# Designing a nanobody against ribosomal protein L14e: a walk through the mutants

Our target is the archaeal 50S ribosomal protein L14e, and its binding site poses a mixed chemical problem. Greasy residues, such as the target's Val65, Leu66, Leu54 and Pro55, sit beside acidic ones, Asp62, Glu53 and Glu68, with a basic fringe of Lys85, Lys91 and Arg95 nearby. A binder has to fill the greasy surface without leaving those charges badly matched.

The binder is a nanobody, numbered sequentially along its chain. Every structure and every binding outcome here is computed; nothing has been measured.

Target sequence: MFKPGLICRKTAGQEKGRVCIVLDVKDNLATIDGYVRKRKCNIGHLEPLASVELPNGASHEDILVLLEASGFKNGGIDKKKKAMKERWKKKSKAR

Starting nanobody, our first parent: EVQLVESGGGLVQAGGSLRLSCVASGITIEDNALAWYRQPPGNERDWVATIYGEILAYADSVKGRFTVSRDNAKNTLYLQMNSLEPEDTATYYCWDYFNDIWGQGTLVTVSS

The two are predicted to dock like this:
């Protein structure tokens, strides 16, 4: 059953193979974000992989950190990974 | 220097429970992206669970049985493992995503 909090792989379209998280479901459409642009996607084009407990308001960047920390990769993300690691290091030191 | 030290592994019968600990030093675990991985004997390291701020994620094989949590006052990450199965036998590692630091691992053996 598709519901908010699933990590999925897209099975169709230009972003086929890319991993995302389901943020919301209405009828047969899921709102997804992750290694895909935030958008609505037919649930028939999603393959569930894992579960997420995601608070409201998680940013796109937080979703990318989660996916990569959880072993889900997309070949186009390495530059964003470096930027997010640098941002976290600055936040961590400020404490 | 940043260190992660796992503990709590051991021998347990199927259906049993264990709680693993990962004590961090040199970093604060609050709002860190931390994960548990496991390496079954003779196999590759597999993702188990991630905690990042309030975000929690679990591999399907452990969903409903394992719970990741942290205690910020003790700077410690936990993995509560319930309803253990022989297939859960592995060395369990904690990992700090932002610093790319692994612990030494703690062995969990689940007997049938």
């Amino acid at each position: 059953m598709f519901k908010p909090g699933l990590i999925c792989r897209k099975t169709a379209g230009q972003e086929k193979g890319r991993v995302c998280i389901v943020l919301d479901v209405k009828d047969n459409l899921a709102t997804i974000d992750g290694y895909v642009r935030k958008r609505k996607c037919n649930i028939g084009h999603l393959e569930p992989l894992a579960s997420v407990e995601l608070p409201n308001g998680a940013s796109h960047e937080d979703i990318l950190v989660l996916l990569e920390a959880s072993g889900f990769k997309n070949g186009g993300i390495d530059k964003k990974k470096k930027a997010m690691k640098e941002r976290w290091k600055k936040k961590s030191k400020a404490r | 220097e940043v260190q992660l030290v796992e503990s709590g592994g051991g021998l347990v019968q199927a259906g049993g429970s264990l709680r693993l600990s990962c004590v961090a030093s040199g970093i604060t675990i609050e709002d860190n992206a931390l994960a548990w991985y496991r390496q079954p004997p003779g196999n590759e390291r597999d993702w188990v669970a991630t905690i990042y701020g309030e975000i929690l994620a679990y591999a399907d094989s452990v969903k409903g049985r394992f719970t990741v949590s942290r205690d910020n006052a003790k700077n410690t990450l936990y993995l509560q493992m319930n309803s253990l199965e022989p297939e859960d036998t592995a060395t369990y590692y904690c990992w700090d995503y932002f610093n790319d630091i692994w612990g030494q691992g703690t062995l969990v053996t689940v007997s049938s």

In the starting model, the nanobody's CDR2 runs along the target's strand residues Ser51 to Glu53, while CDR3 lies over the helix around Val65 and Ala69. Each mutant below is compared with the parent, meaning the best design so far.

1. Our first mutant carries Ala57 to Tyr and Phe98 to Leu, and together they are predicted to render the binder far less sticky toward the target. The parent stays. In it, Ala57 is a small CDR2 residue against the target's Val52 and Leu66, and Phe98, in CDR3, covers Val65, Lys85 and Trp88. The mutant's model settles on no reliable placement, so we cannot read its new contacts. One plausible inference is that tyrosine is too bulky for the place alanine occupies, but the two substitutions are not separated.

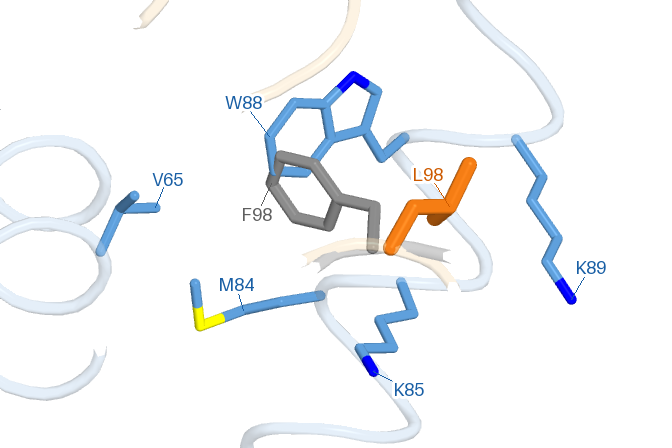
Close-up of Phe98 to Leu, old side chain gray and new one orange, with the target's Val65, Met84, Lys85, Trp88 and Lys89 in blue. Throughout, dashed lines are the polar contacts of just the one model drawn; the description keeps to bonds found in a majority of the models.

2. Next come Tyr52 to Arg, Ile55 to Phe and Phe98 to Lys. In this variant, recognition of the target is predicted to be far poorer, and the parent is kept. There, Tyr52 hydrogen-bonds to the target's Asp62 and also touches Val65; Ile55 sits among Leu54, Pro55 and Leu66; Phe98 covers Val65, Lys85 and Trp88. Again the model gives no dependable pose. Lysine at 98 would bring positive charge near the target's Lys85, which may be unfavorable, though the blame cannot be assigned.

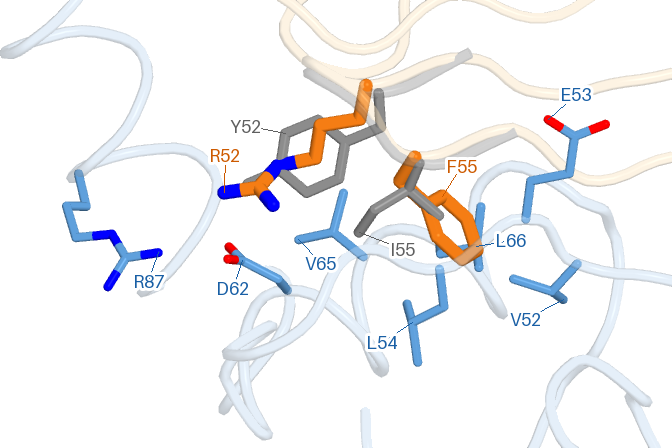
Close-up of Ile55 to Phe and Tyr52 to Arg, the variant laid onto the earlier design's pose, with the target's Val52, Glu53, Leu54, Asp62, Val65, Leu66 and Arg87.

3. Entry for the Gly53 to Lys, Tyr58 to Phe mutant. Predicted verdict: improved binder, and it becomes the new parent. Both positions are in CDR2. Gly53 has no steady contact with the target; Lys53 lies against Asp62 and forms a salt bridge with it. Residue 58 keeps its backbone-to-backbone hydrogen bond with the target's Ser51, with or without the tyrosine hydroxyl. Elsewhere, Tyr97 gives up its hydrogen bond to Glu68. The new charge pairing is the likeliest source of the gain, though the substitutions came as a pair.

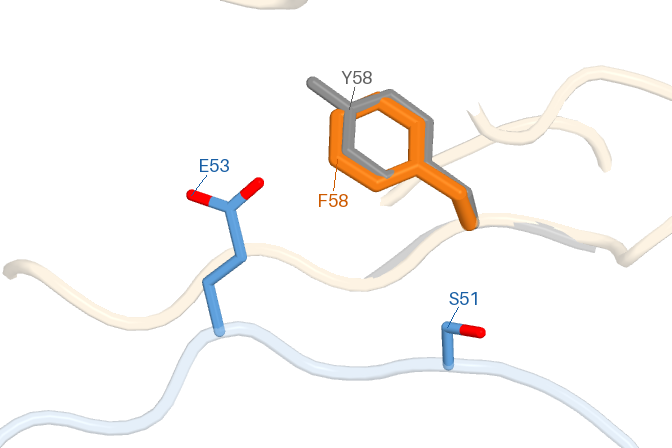
Close-up of Tyr58 to Phe, with the target's Ser51 and Glu53.

4. Now Ala33 to Ser, Thr50 to Met and Lys53 to His. Together they are predicted to render the binder far less sticky toward the target, so the parent stands. Ser33, in CDR1, makes the same slight contact with Val65 and Ala69 as alanine did. Met50 still covers Leu66, Ala69 and Ser70 but loses threonine's hydrogen bond to Ser70. His53 only grazes Asp62, and the salt bridge is gone. In the framework, Tyr37 loses its hydrogen bonds to the backbone of Ala69 and Gly71. A plausible reading is that polar pairing is lost without enough greasy contact in return.

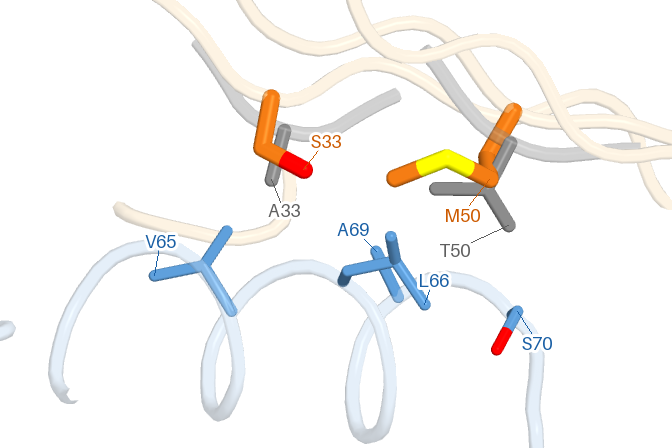
Close-up of Thr50 to Met and Ala33 to Ser, with the target's Val65, Leu66, Ala69 and Ser70.

5. This mutant combines Glu30 to Asp, Phe58 to Pro and Phe98 to Val. Recognition of the target is predicted to be far poorer, and the parent is retained. Asp30, in CDR1, no longer reaches Arg95, although the charge is unchanged. Pro58 loses the backbone hydrogen bond to Ser51. Val98 shifts from Val65, Lys85 and Trp88 to Trp88 and Lys89. Thr50 gains a hydrogen bond to the backbone of Ala69, without rescuing the prediction. Proline lacks the backbone N–H of other residues, which may explain the lost strand contact, but three substitutions share the result.

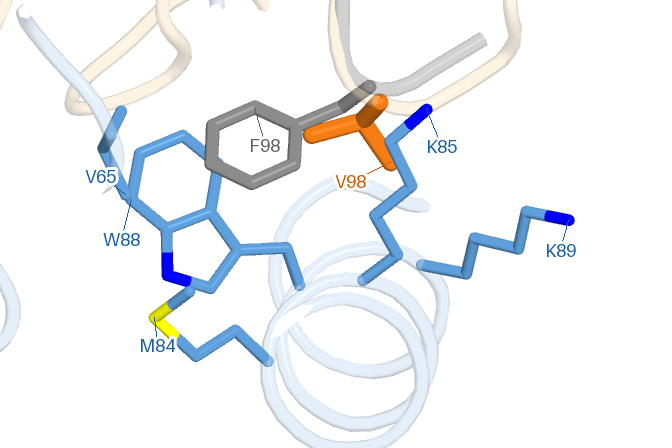
Close-up of Phe98 to Val, with the target's Val65, Met84, Lys85, Trp88 and Lys89.

6. Entry for the Asn32 to His, Ile55 to Met, Phe58 to Tyr mutant. Predicted verdict: improved binder, and our new parent. His32, in CDR1, leaves the target's Trp88, and neighboring Asp31 loses its links to Trp88 and Arg95. In CDR2, Met55 keeps Leu54, Pro55 and Leu66 and adds Asp62. Tyr58 holds the same backbone bond to Ser51 as Phe58. In CDR3, Tyr97 regains its hydrogen bond to Glu68. Methionine's long, flexible, greasy side chain plausibly suits this patch, but the gain belongs to the set.

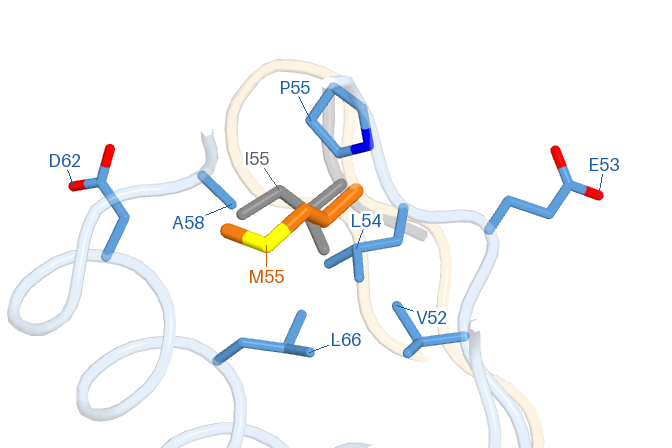
Close-up of Ile55 to Met, with the target's Val52, Glu53, Leu54, Pro55, Ala58, Asp62 and Leu66.

7. Consider Ala35 to Leu, Glu54 to Val and Met55 to Lys. The trio is predicted to render the binder far less sticky toward the target; the parent holds. In that parent, Ala35 makes a slight contact with Ala69, Glu54 rests on Pro55, and Met55 spans Leu54, Pro55, Asp62 and Leu66. The mutant has no trustworthy pose. Lysine could in principle meet Asp62, but it would put a charge among greasy neighbors, a possible cost that this combination cannot isolate.

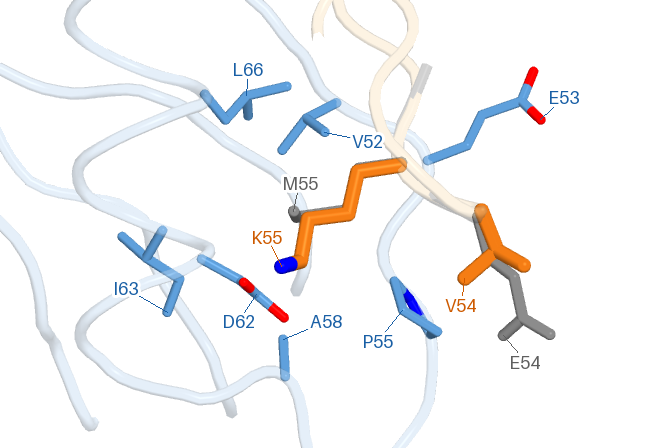
Close-up of Met55 to Lys and Glu54 to Val, the variant laid onto the earlier design's pose, with the target's Val52, Glu53, Pro55, Ala58, Asp62, Ile63 and Leu66.

8. Here we have Ala35 to Ile and Tyr58 to Pro. In this variant, recognition of the target is predicted to be far poorer, and we return to the parent. Ile35 gains fuller contact with the target's Ala69. Pro58, however, loses the backbone bond to Ser51 and keeps only a slight touch. Tyr37's hydrogen bonds to the backbone of Ala69 and Gly71 vanish, as does Trp47's contact with Ala50. Proline's missing N–H is again a plausible contributor, though the bulkier residue 35 may also disturb the fit.

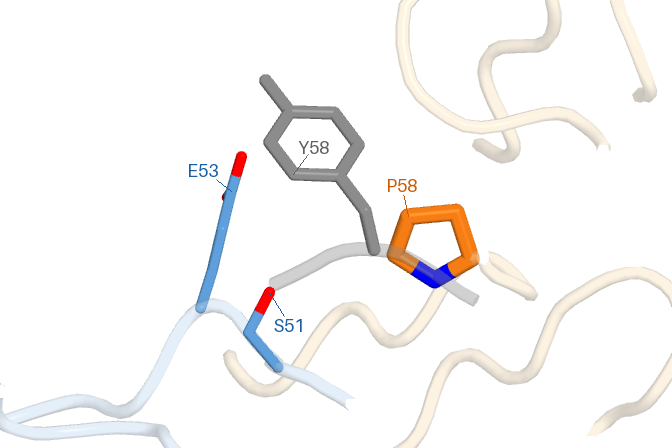
Close-up of Tyr58 to Pro, with the target's Ser51 and Glu53.

9. Entry for the Ala57 to Ile, Ala59 to Leu, Trp95 to Phe mutant. Predicted verdict: severely impaired binder, so the parent is unchanged. Ile57 trades Leu66 for Ile7 and Ala50 while keeping Val52. Leu59 loses alanine's slight contact with Ala50, and Phe95, in CDR3, has only a faint contact with Ala69 where tryptophan had a firm one. Leu56 also loses its backbone bond to Glu53. Asp100 gains a salt bridge with Lys85, evidently not enough. Added bulk in CDR2 may shift the loop, but the contacts cannot single out a culprit.

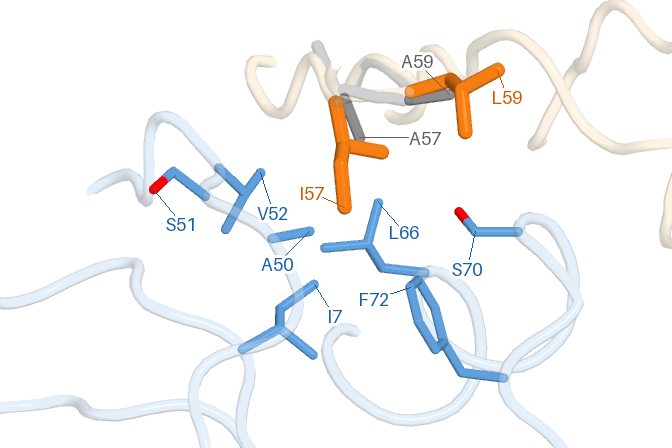
Close-up of Ala57 to Ile and Ala59 to Leu, the old binder laid onto the new pose, with the target's Ile7, Ala50, Ser51, Val52, Leu66, Ser70 and Phe72.

10. Take Glu30 to Arg, Leu56 to Lys and Asn99 to Thr. This mutant is predicted to be about as sticky toward the target as before, and the parent remains our reference. Residues 30 and 99 have no steady target contact before or after. Lys56 keeps both the backbone bond to Glu53 and the side-chain contact with it. Lysine has a long carbon chain and a charge opposite to glutamate's, so it plausibly replaces leucine here without penalty.

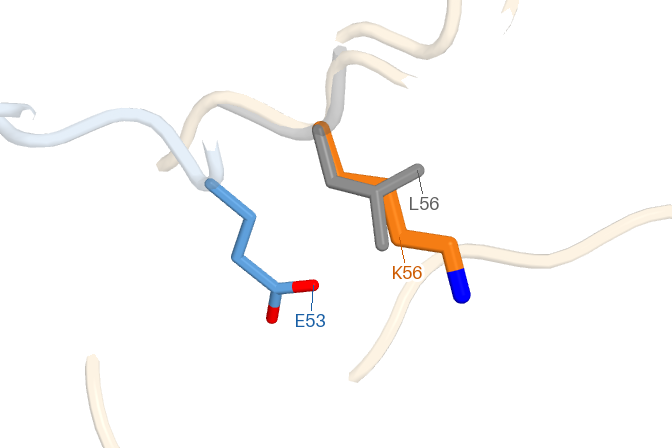
Close-up of Leu56 to Lys, the old binder laid onto the new pose, with the target's Glu53.

11. The next pair is Leu56 to Val and Ala57 to His. Recognition of the target is predicted to be far poorer, and the parent survives. Val56 loses the backbone bond to Glu53 and just brushes Val52 and Glu53. His57 swaps Leu66 for Ile7, Ser70 and Phe72 while holding Val52. Tyr37 loses its hydrogen bonds to the backbone of Ala69 and Gly71, and Trp47 leaves Ala50. New contacts at 57 thus come with losses around it, perhaps because histidine is larger than alanine.

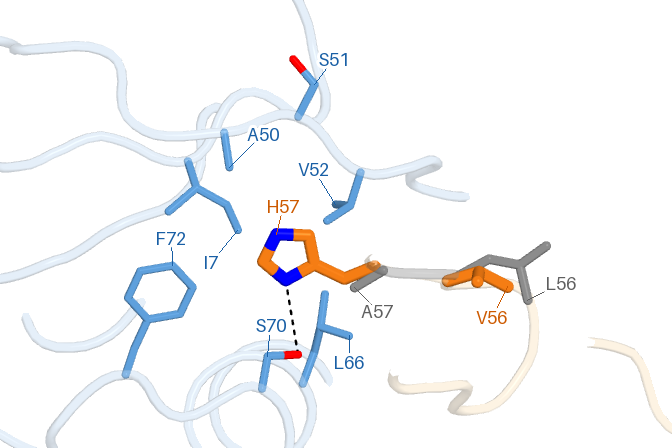
Close-up of Ala57 to His and Leu56 to Val, the old binder laid onto the new pose, with the target's Ile7, Ala50, Ser51, Val52, Leu66, Ser70 and Phe72.

12. Entry for the Glu54 to Asn, Ala57 to Met mutant. Predicted verdict: severely impaired binder; the parent is not replaced. Asn54 leaves Pro55 and only skims Glu53. Met57 keeps Val52 and Leu66 and adds Ile7, Ser70 and Phe72. Yet Trp47 loses Ala50 and Phe72, and Tyr37 loses its bond to the backbone of Gly71. The longer side chain may be displacing framework contacts, so more contact at one residue need not mean a better interface.

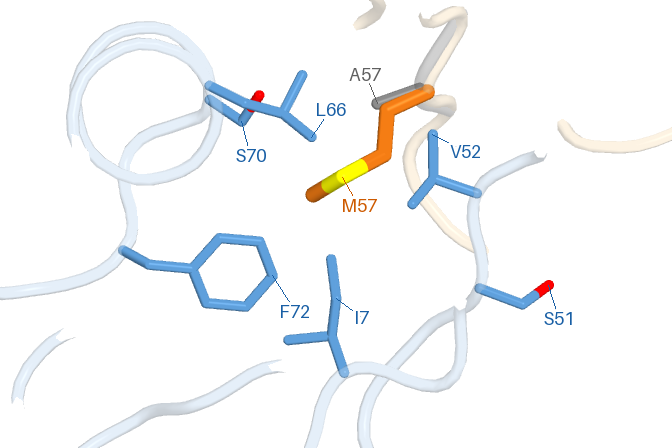
Close-up of Ala57 to Met, the old binder laid onto the new pose, with the target's Ile7, Ser51, Val52, Leu66, Ser70 and Phe72.

13. Now Lys53 to Gly, Met55 to Ile and Tyr97 to Phe. Together they are predicted to render the binder far less sticky toward the target, and the parent stays in place. Gly53 abandons Asp62 and its salt bridge. Ile55 keeps Leu54, Pro55 and Leu66 but not Asp62. Phe97 still covers Val65, Glu68 and Ala69, but without a hydroxyl it cannot hydrogen-bond to Glu68. Losing polar partners at two acidic residues plausibly hurts, although the shares are unknown.

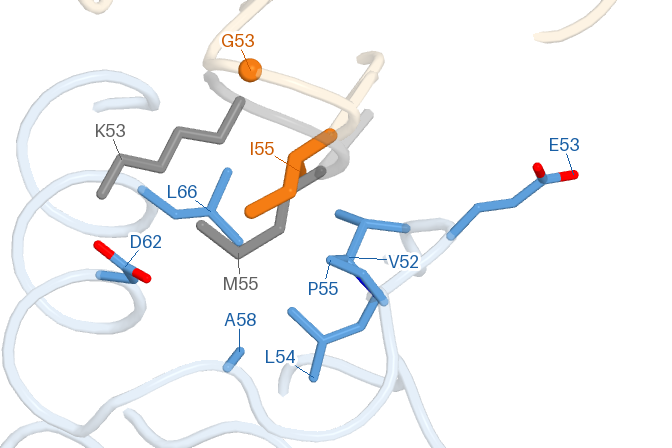
Close-up of Met55 to Ile and Lys53 to Gly, with the target's Val52, Glu53, Leu54, Pro55, Ala58, Asp62 and Leu66.

14. Two CDR1 substitutions follow, Ile29 to Val and His32 to Glu. In this variant, recognition of the target is predicted to be essentially intact, and the parent is kept. Neither position has a steady target contact before or after, even though residue 32 changes from histidine to an acid. The simplest inference is that both side chains lie outside the working interface in this pose.

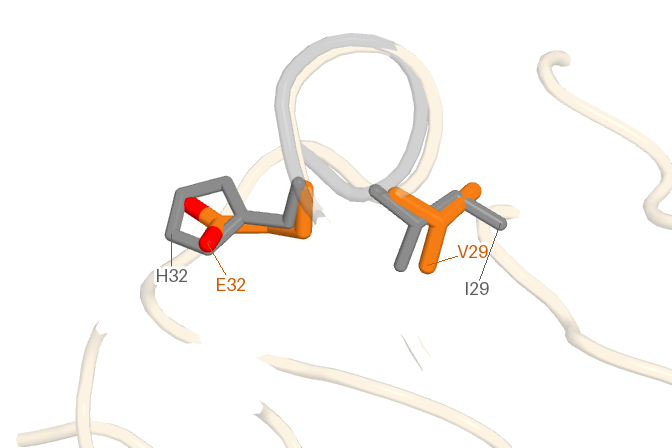
Close-up of His32 to Glu and Ile29 to Val, the old binder laid onto the new pose, with no target residue close enough to be drawn.

15. Entry for the Tyr52 to Ala, Ala57 to Phe, Tyr58 to Trp mutant. Predicted verdict: severely impaired binder, leaving the parent as it was. Ala52 loses the hydrogen bond to Asp62 and the contact with Val65, finding Trp88 instead. Phe57 gathers Val52, Glu53, Leu54 and Leu66. Trp58 loses the backbone bond to Ser51, and Leu56 loses its own to Glu53. Large aromatics at 57 and 58 may push the strand pairing apart, while alanine is too small to replace tyrosine's contacts.

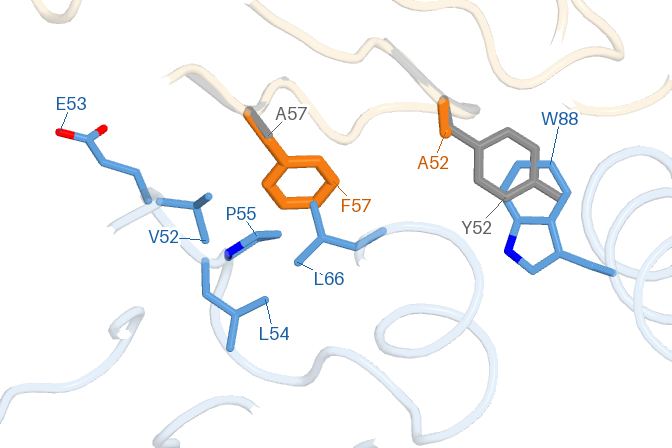
Close-up of Ala57 to Phe and Tyr52 to Ala, the old binder laid onto the new pose, with the target's Val52, Glu53, Leu54, Pro55, Leu66 and Trp88.

16. This mutant brings Lys53 to Asn, Glu54 to Phe and Leu56 to Glu. It is predicted to be less sticky toward the target, a plain loss rather than a drastic one, and the parent persists. Asn53 replaces the salt bridge to Asp62 with a hydrogen bond. Phe54 still rests on Pro55. Glu56 keeps its backbone bond to Glu53 but sets one negative charge near another. That repulsion, alongside the lost positive charge at 53, is a reasonable explanation.

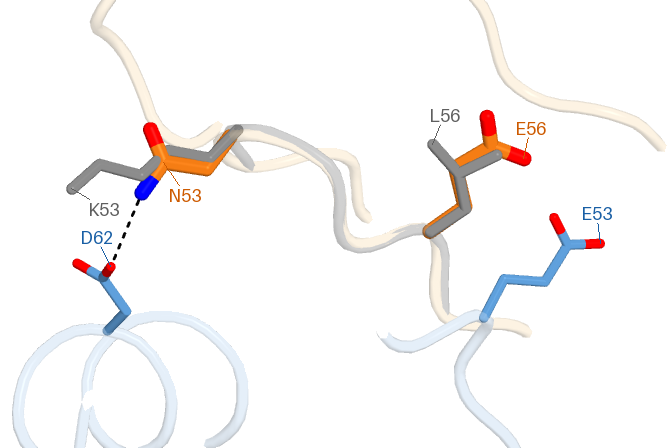
Close-up of Leu56 to Glu and Lys53 to Asn, the old binder laid onto the new pose, with the target's Glu53 and Asp62.

17. Leu56 to Tyr is paired with Ala57 to Gly. Recognition of the target is predicted to be far poorer, and the parent goes on. Tyr56 retains both the backbone bond and the side-chain contact with Glu53. Gly57 loses Leu66 and has only a light touch on Ser51 and Val52. Asp31 even regains a salt bridge with Arg95. Glycine has no side chain to fill the greasy spot, a plausible weakness, though tyrosine's share remains open.

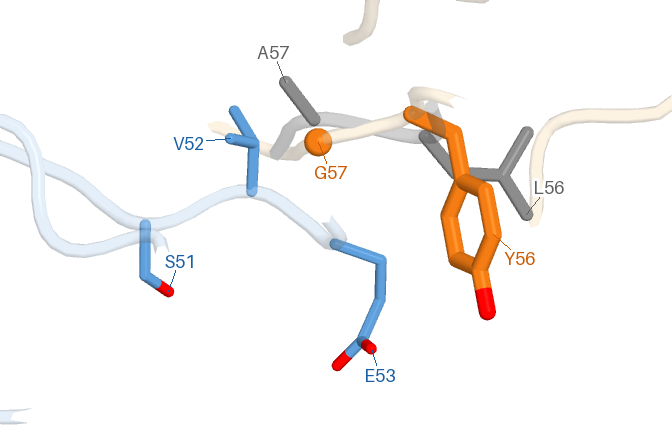
Close-up of Leu56 to Tyr and Ala57 to Gly, the old binder laid onto the new pose, with the target's Ser51, Val52 and Glu53.

18. Entry for the Ala33 to Gln, Ala57 to Ile, Tyr97 to Phe mutant. Predicted verdict: severely impaired binder, and the parent is retained. In the parent, Ala33 lightly meets Val65 and Ala69, Ala57 contacts Val52 and Leu66, and Tyr97 hydrogen-bonds to Glu68. The mutant yields no dependable pose, so its contacts explain little. Larger side chains at two alanine positions are a possible cause.

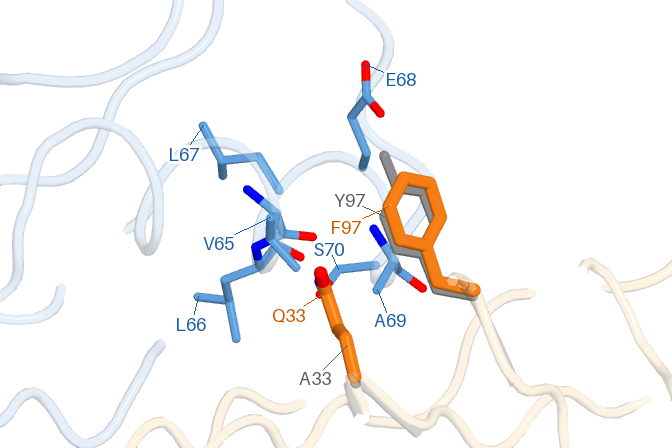
Close-up of Tyr97 to Phe and Ala33 to Gln, the variant laid onto the earlier design's pose, with the target's Val65, Leu66, Leu67, Glu68, Ala69 and Ser70.

The best design overall is the mutant from paragraph 6. It differs from the start by Asn32 to His, Gly53 to Lys and Ile55 to Met, and is predicted to bind far better than the starting nanobody.

Final nanobody: EVQLVESGGGLVQAGGSLRLSCVASGITIEDHALAWYRQPPGNERDWVATIYKEMLAYADSVKGRFTVSRDNAKNTLYLQMNSLEPEDTATYYCWDYFNDIWGQGTLVTVSS

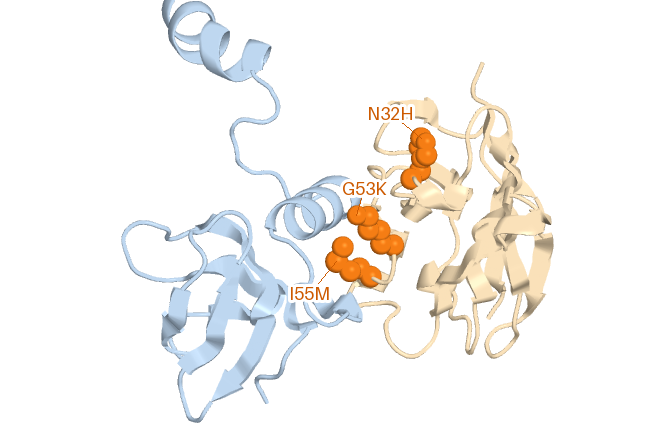
The whole final complex, target pale blue and binder pale orange, with the side chains that differ from the start as orange spheres.

What, then, does this target want from a binder? The predictions favor a CDR2 that pairs with the target's strand and reaches its acidic helix. At 53, a lysine that can meet Asp62 looks best; glycine, histidine and asparagine all appear in weaker company. At 55, the predictions favor a flexible greasy residue, methionine, over the alternatives tried. Position 56 accepts leucine or lysine beside Glu53, and an acid there is best avoided.

Keep alanine at 57: every replacement, larger or smaller, falls in a far weaker mutant, though never alone. At 58, tyrosine and phenylalanine both preserve the backbone bond to Ser51, whereas proline and tryptophan lose it. Tyr52, Trp95, Tyr97 and Phe98 supply aromatic cover, with Tyr52 and Tyr97 also offering hydrogen bonds to Asp62 and Glu68. Their replacements fare badly, but always in combination. The same caution applies to Thr50 and to the small alanines at 33 and 35.

Tyr37 and Trp47 were never changed, yet their contacts often disappear in the weaker models, so they deserve protection. Positions 29, 30, 32 and 99 look permissive in the final pose. The broad lesson is to match the acids, fill the greasy patch without crowding it, and leave the strand pairing undisturbed.